# Substitutions in a minibinder against RadC

The target is the DNA repair protein RadC from Petrotoga.

Target sequence: MSEDLLPREKLEKYGSQNLSDAELIAVILRQGTKGINVFEASKRLIEKYKSLTVLVDLPLDVLSKEKGIGKVKALNLKAAFELGKRFHLQKMKETHQKITCPDDVYHICEDMIYLTKETVRSIFLDSKLNIIDMKDISNGTANMSIAHPRDIFREAIICNAVSLILVHNHPSGDPTPSVNDRDLTDKISDSGKILGINMNDHIIIGKDSYFSFSIDRRVKVHGKR

Starting binder sequence: MKEELKKAFENQVPIKDPEIPLARFKILGEIAKESGENRKELLKKLKKSAKRAYKKSVKYYEKRNPEKLEKYKEEFKRFMKDLGLDLD

All structures and binding outcomes here are computed predictions, and none has been checked by experiment.

1. Q: In the binder, Asn11 has no steady target contact and Glu30 forms a salt bridge with target Arg150. What do N11R and E30L do?

A: By the model, this mutant is far less likely to bind, so the start remains the running best. Arg11 hydrogen-bonds to target Asn160 and the Ile157 backbone. Leu30 merely rests against Arg150, and binder Ile27 loses contact with target Arg154. Losing the charge pair probably outweighs the new bonds.

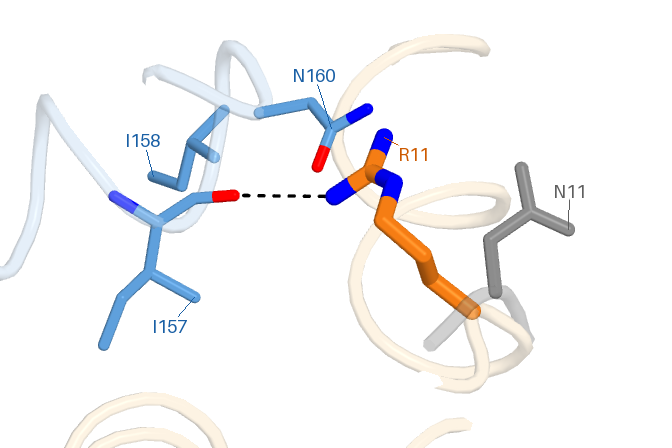
N11R beside target Ile157, Ile158 and Asn160, with the old side chain gray, the new one orange and target residues blue. Each close-up shows one of several predicted models, with close polar atoms joined by dashes; some don't hold up in repeat predictions, and the text doesn't count them.

2. Q: Binder Asp17 lies in a loop without a steady target partner, while Ala23 in helix 2 grazes target Ile194 and Leu195. How do D17N and A23G fare?

A: Predicted binding becomes far less likely, and both are dropped. The model cannot place the mutant reliably. Glycine may loosen the helix, although the loop substitution could also contribute.

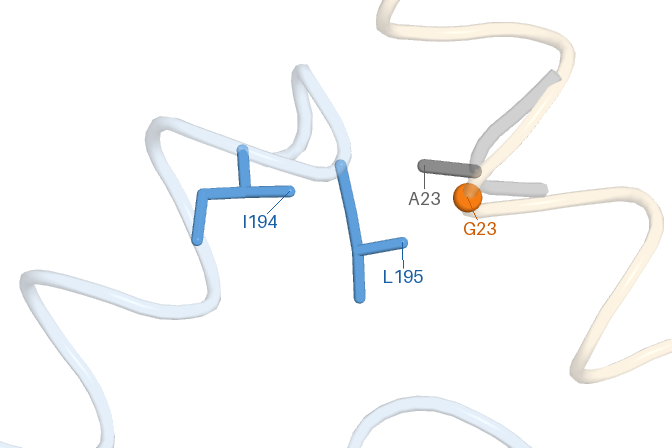
A23G with target Ile194 and Leu195.

3. Q: Binder loop residues Met1, Ile15 and Asn65 make no lasting target contact. What follows from M1S, I15V and N65K?

A: The modelled chance of binding is about the same, and the running best stays. The new residues also lack steady contacts. Binder Val13 now meets target Asn160 and Val162, while binder Arg24 loses target Ile197, shifts that may cancel out.

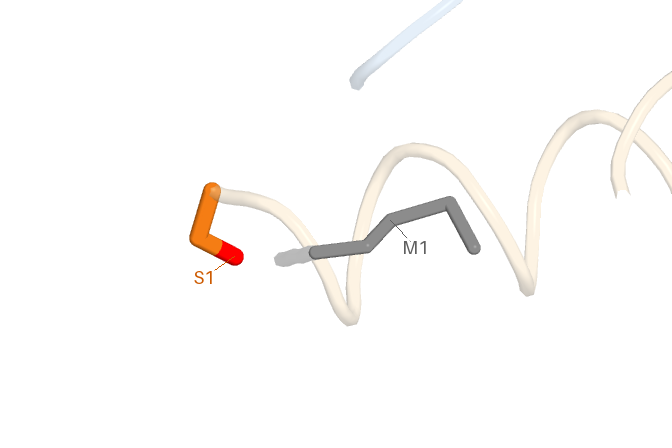
M1S, with the old binder laid onto the new pose and no target residue close enough to draw.

4. Q: Binder Leu5 rests against target Ile158, Lys7 brushes target Asn160, and Met1 has no steady partner. What about M1S, L5I and K7R?

A: The model rates this mutant less likely to bind, and it is set aside. Ile5 still meets Ile158, while Ser1 and Arg7 hold no steady contact. The contacts explain little, though isoleucine's branching near the backbone may suit helix 1 less well.

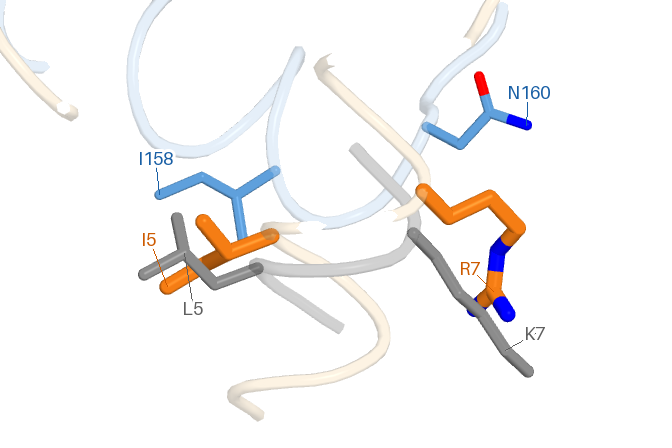
L5I and K7R with target Ile158 and Asn160.

5. Q: Binder Arg24 lies against target Ile157, Leu195 and Ile197 and hydrogen-bonds to the backbone of Leu195 and Gly196. Binder Ile20 covers those last two residues, and Glu4 skims target Ile158. What happens with E4K, I20M and R24L?

A: Binding is far less likely in the prediction, and none is kept. No dependable pose emerges. Leucine's side chain cannot donate arginine's hydrogen bonds, which is a plausible cause, though it is not tested alone.

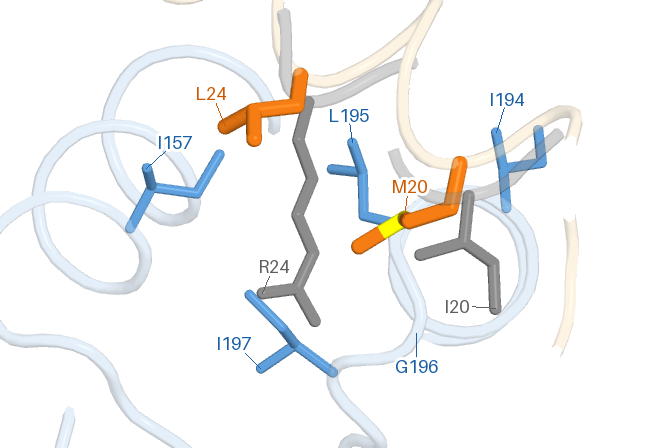
R24L and I20M, overlaid on the earlier pose, with target Ile157, Leu195, Gly196 and Ile197.

6. Q: Binder Ala23 lightly touches target Ile194 and Leu195, and Glu30 pairs with target Arg150. How does the design respond to A23L and E30H?

A: It falls far below the running best in predicted likelihood of binding and is discarded. Its position on the target is uncertain. Leucine may crowd a spot suited to alanine, and histidine lacks the negative charge for the salt bridge.

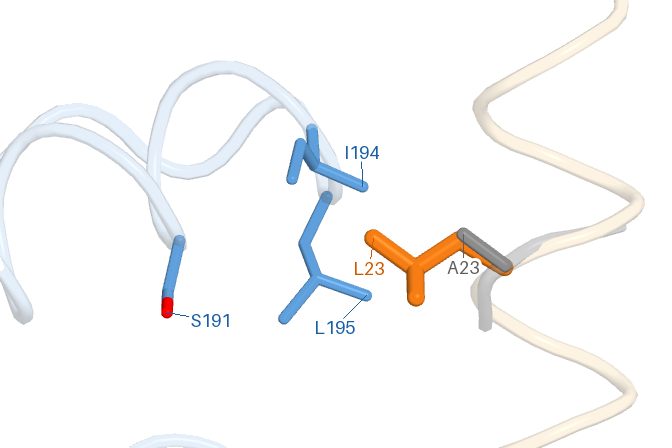
A23L, placed in the earlier pose, with target Ser191, Ile194 and Leu195.

7. Q: Binder Ile20 sits against target Leu195 and Gly196, with Ala23 just reaching target Ile194 and Leu195. What is the effect of I20D and A23V?

A: The model finds binding much less likely, so the running best is unchanged. No convincing complex forms. Burying aspartate against a nonpolar patch is probably costly, and valine is bulkier than alanine and less comfortable in a helix.

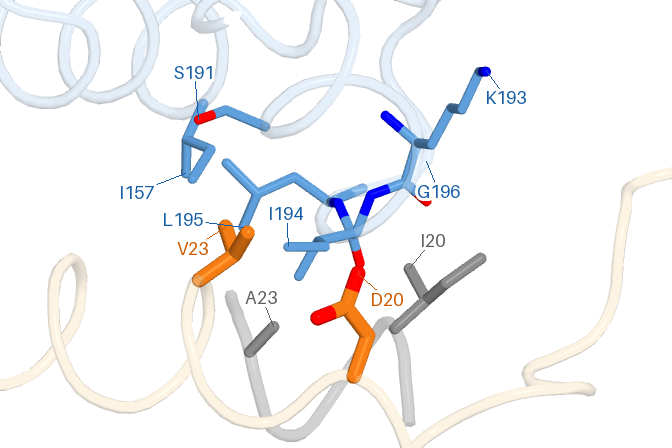
I20D and A23V, overlaid on the earlier pose, with target residues including Ile194, Leu195 and Gly196.

8. Q: Binder Ile31 contacts target Arg154 and Ile158, Glu34 forms salt bridges with target Arg150 and Arg154, and Ala23 grazes target Ile194 and Leu195. What do A23L, I31M and E34Q bring?

A: A large drop in the modelled chance of binding rules this mutant out. With no reliable pose, the cause is uncertain. Neutral glutamine gives up the salt bridges, and Leu23 may again be too large.

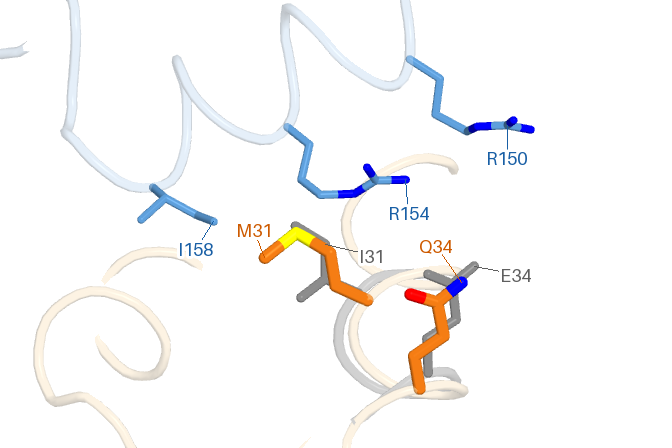
I31M and E34Q with target Arg150, Arg154 and Ile158.

9. Q: Binder Leu5 and Ala8 both lean on target Ile158, while Arg24 bonds to the target backbone at Leu195 and Gly196. How do L5F, A8L and R24Y fare?

A: This mutant is far less likely to bind, by the model, and is not carried forward. It finds no clear placement. The larger side chains may crowd Ile158, and tyrosine is unlikely to reproduce arginine's hydrogen bonds.

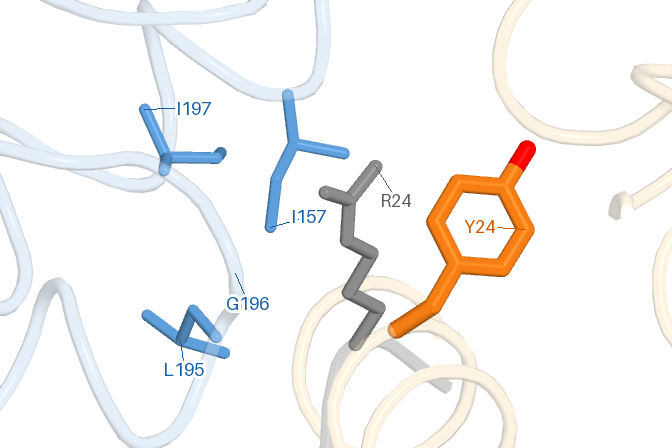
R24Y, set in the earlier pose, with target Ile157, Leu195, Gly196 and Ile197.

10. Q: Binder Ile20 and Arg24 engage target Leu195 and Gly196, and Glu30 pairs with target Arg150. What comes of I20A, R24M and E30Y?

A: The predicted chance of binding drops sharply, leaving the start as the running best. The model offers no trustworthy pose. The mutant probably sacrifices nonpolar contact, backbone hydrogen bonds and a charge pair at once.

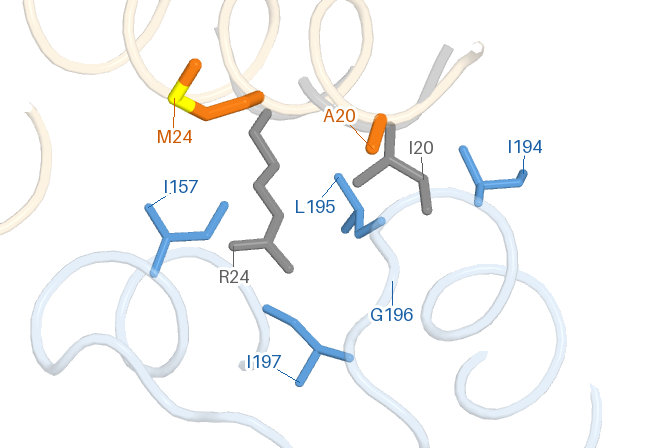
R24M and I20A, overlaid on the earlier pose, with target Ile157, Leu195, Gly196 and Ile197.

11. Q: Binder Asn11 in helix 1, and Lys63 and Arg64 in helix 3, have no steady target contacts. What do N11R, K63E and R64H do?

A: The mutant is more likely to bind, by the model, and becomes the running best with all three substitutions. Arg11 lies against target Asn160 and hydrogen-bonds to it and to the Ile157 backbone. Glu63 and His64 gain no steady contact, so arginine's reach is the likeliest explanation, though it is not isolated. This also points to E30L as the liability in mutant 1.

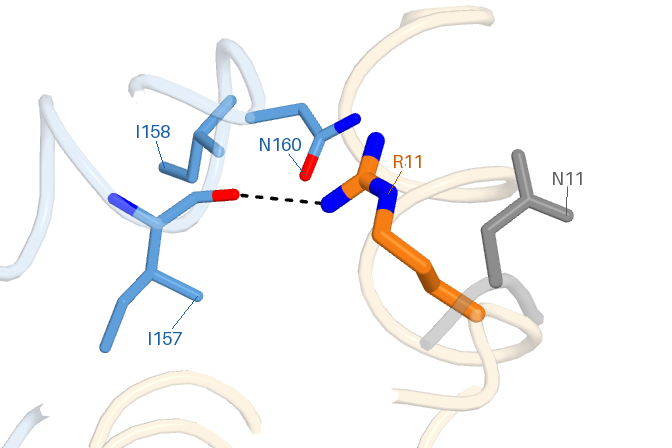
N11R with target Ile157, Ile158 and Asn160.

12. Q: Binder Leu5 touches target Ile158, and Ile20 covers target Leu195 and Gly196. What happens with L5W and I20R?

A: Modelled binding is far less likely than for the running best, and both are rejected. No pose is well defined. Tryptophan may be too bulky beside Ile158, while arginine brings charge to a nonpolar contact.

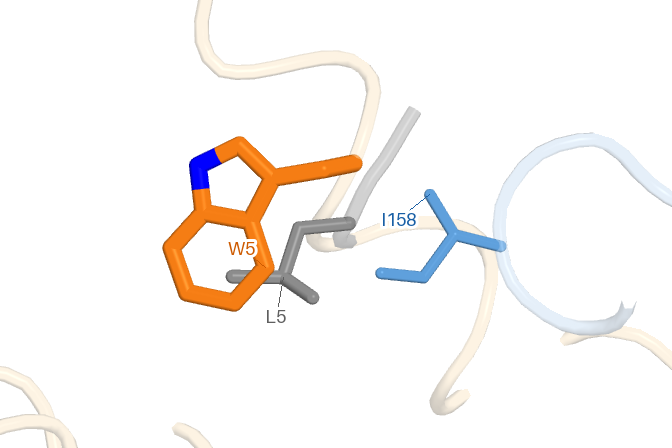
L5W, placed in the earlier pose, with target Ile158.

13. Q: Binder Arg11 bonds to target Ile157 and Asn160, and Ile27 nestles among target Arg154, Ile157 and Leu195. How do R11M and I27L compare?

A: The model puts the chance of binding much lower, so neither is retained. Met11 has no steady contact. Leu27 keeps Ile157 but trades Arg154 and Leu195 for target Phe153, and binder Ala23 settles against target Ile194. The lost hydrogen bonds and the altered fit may both matter.

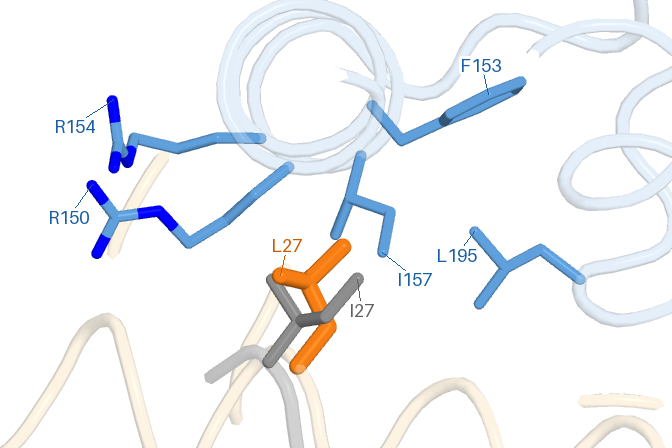
I27L with target Arg150, Phe153, Arg154, Ile157 and Leu195.

14. Q: In the running best, Arg11 bonds to target Ile157 and Asn160, while Glu30 only brushes target Arg150. What about R11K and E30I?

A: Binding is predicted to be far less likely, and the running best stands. The mutant cannot be placed with confidence. Lysine keeps the charge but lacks arginine's broad hydrogen-bonding group, and isoleucine removes an acid near the target's arginines. Either could be responsible.

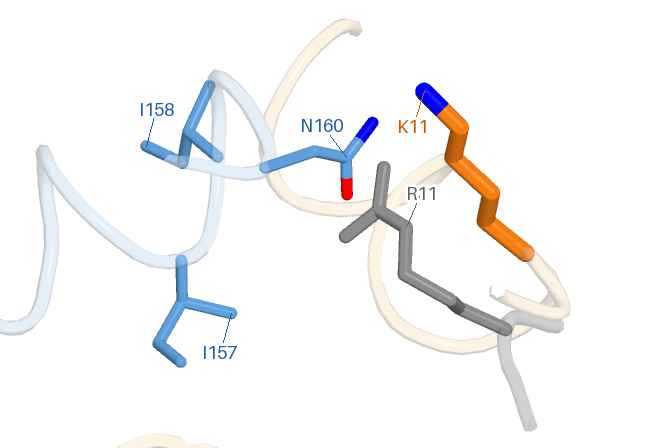
R11K with target Ile157, Ile158 and Asn160.

15. Q: Binder Lys2, Lys16 and His64 make no lasting target contact. What is the effect of K2L, K16V and the reversion H64R?

A: By the model, the mutant is less likely to bind, and it is left behind. None of the new residues engages the target steadily, so the contacts do not explain the decline.

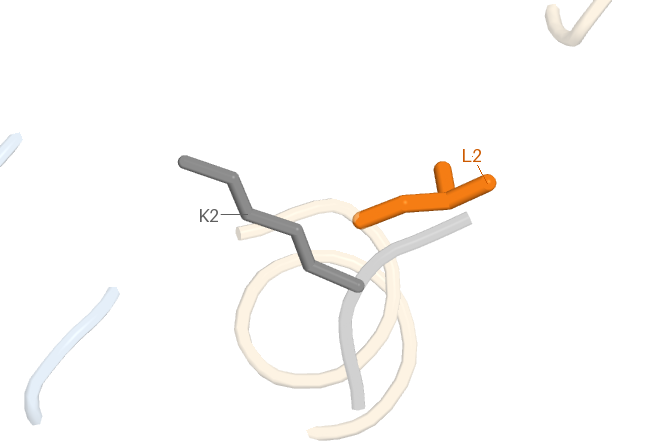
K2L, with no target residue near enough to draw.

16. Q: Binder Lys2 has no steady partner, and Ile31 rests against target Arg154 and Ile158. What follows from K2I and I31M?

A: The predicted likelihood of binding rises, and both join the running best. Met31 keeps the same partners, and Ile2 has none. Binder Glu4 now rests on target Ile158 as Ala8 loses that contact, Arg11 adds a hydrogen bond to the Ile158 backbone, and Arg24 gains side-chain contact with target Leu195. Flexible methionine may let the helices settle more snugly, but its effect cannot be separated from that of K2I. Its presence here suggests that mutant 8 suffers from A23L or E34Q.

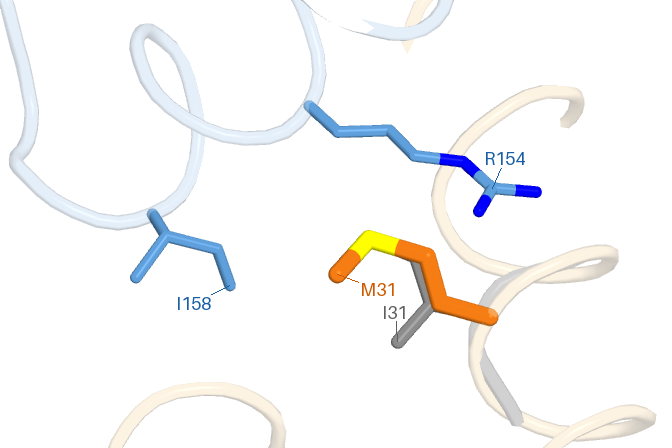
I31M with target Arg154 and Ile158.

17. Q: Binder Ile27 contacts target Arg154, Ile157 and Leu195, and both Glu30 and Glu34 now form salt bridges with that arginine. How do I27W, E30D and E34Y fare?

A: The model makes binding far less likely, and all three are dropped. No reliable pose remains. Tryptophan may overfill the site, the shorter aspartate may fall short of Arg154, and tyrosine supplies no charge.

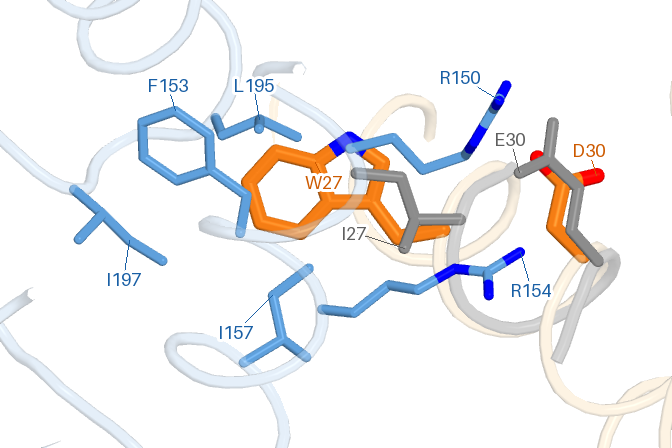
I27W and E30D, overlaid on the earlier pose, with target residues including Arg150, Arg154, Ile157 and Leu195.

18. Q: Binder Glu37 in a loop and Asn38 in helix 3 have no steady target contacts. What do E37D and N38E do?

A: The computed chance of binding falls steeply, and the running best is kept. The model cannot settle on a complex. Contacts do not account for this, though the substitutions might disturb the turn into helix 3.

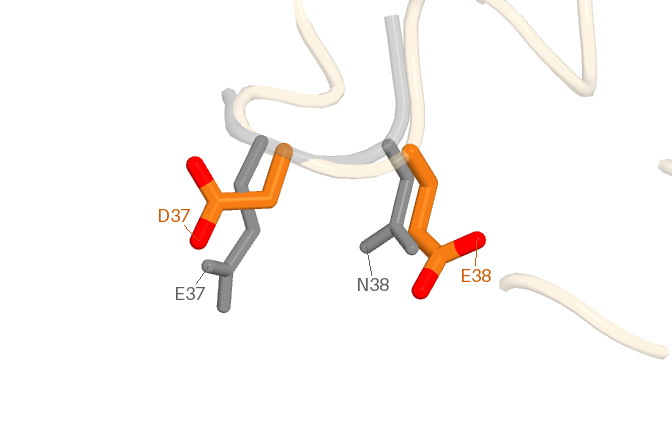
E37D and N38E, with no target residue close enough to show.

The overall best is mutant 16, which carries K2I, N11R, I31M, K63E and R64H. By the model, it is far more likely to bind than the start, and its interface is predicted with confidence.

Final binder sequence: MIEELKKAFERQVPIKDPEIPLARFKILGEMAKESGENRKELLKKLKKSAKRAYKKSVKYYEEHNPEKLEKYKEEFKRFMKDLGLDLD

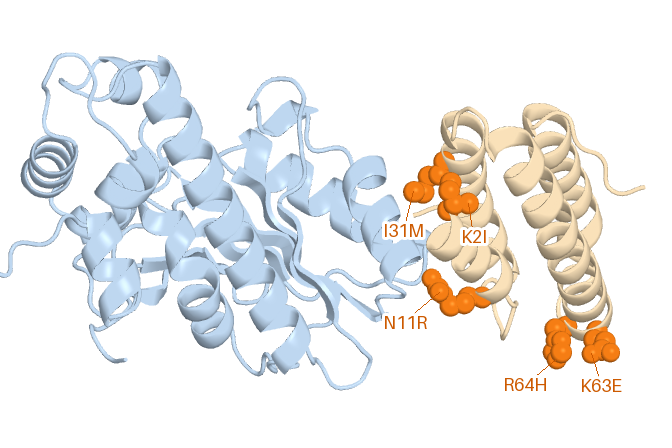
The final complex, with the target pale blue, the binder pale orange and side chains that differ from the start as orange spheres.

The predictions favor a binder whose helix 2 covers target Ile157, Ile158 and Leu195 with medium-sized nonpolar side chains: Ile20, Ile27, Leu28 and Met31, with a small alanine at 23. Binder Glu4 and Leu5 add contact with Ile158 from helix 1. Around this patch, they favor binder Arg24 bonding to the target backbone at Leu195 and Gly196, and binder Arg11 bonding to target Asn160 and the backbone of Ile157 and Ile158. Glutamates at binder positions 30 and 34 supply the charge and reach to pair with target Arg154.

The predictions disfavor mutants that replace those arginines or glutamates, put charge at binder position 20, exchange Ala23, or bring aromatic bulk to positions 5 and 27. Even residues without target contact, such as Glu37 and Asn38, are not necessarily free to change. Because every mutant combines substitutions, these preferences for single positions remain inferences.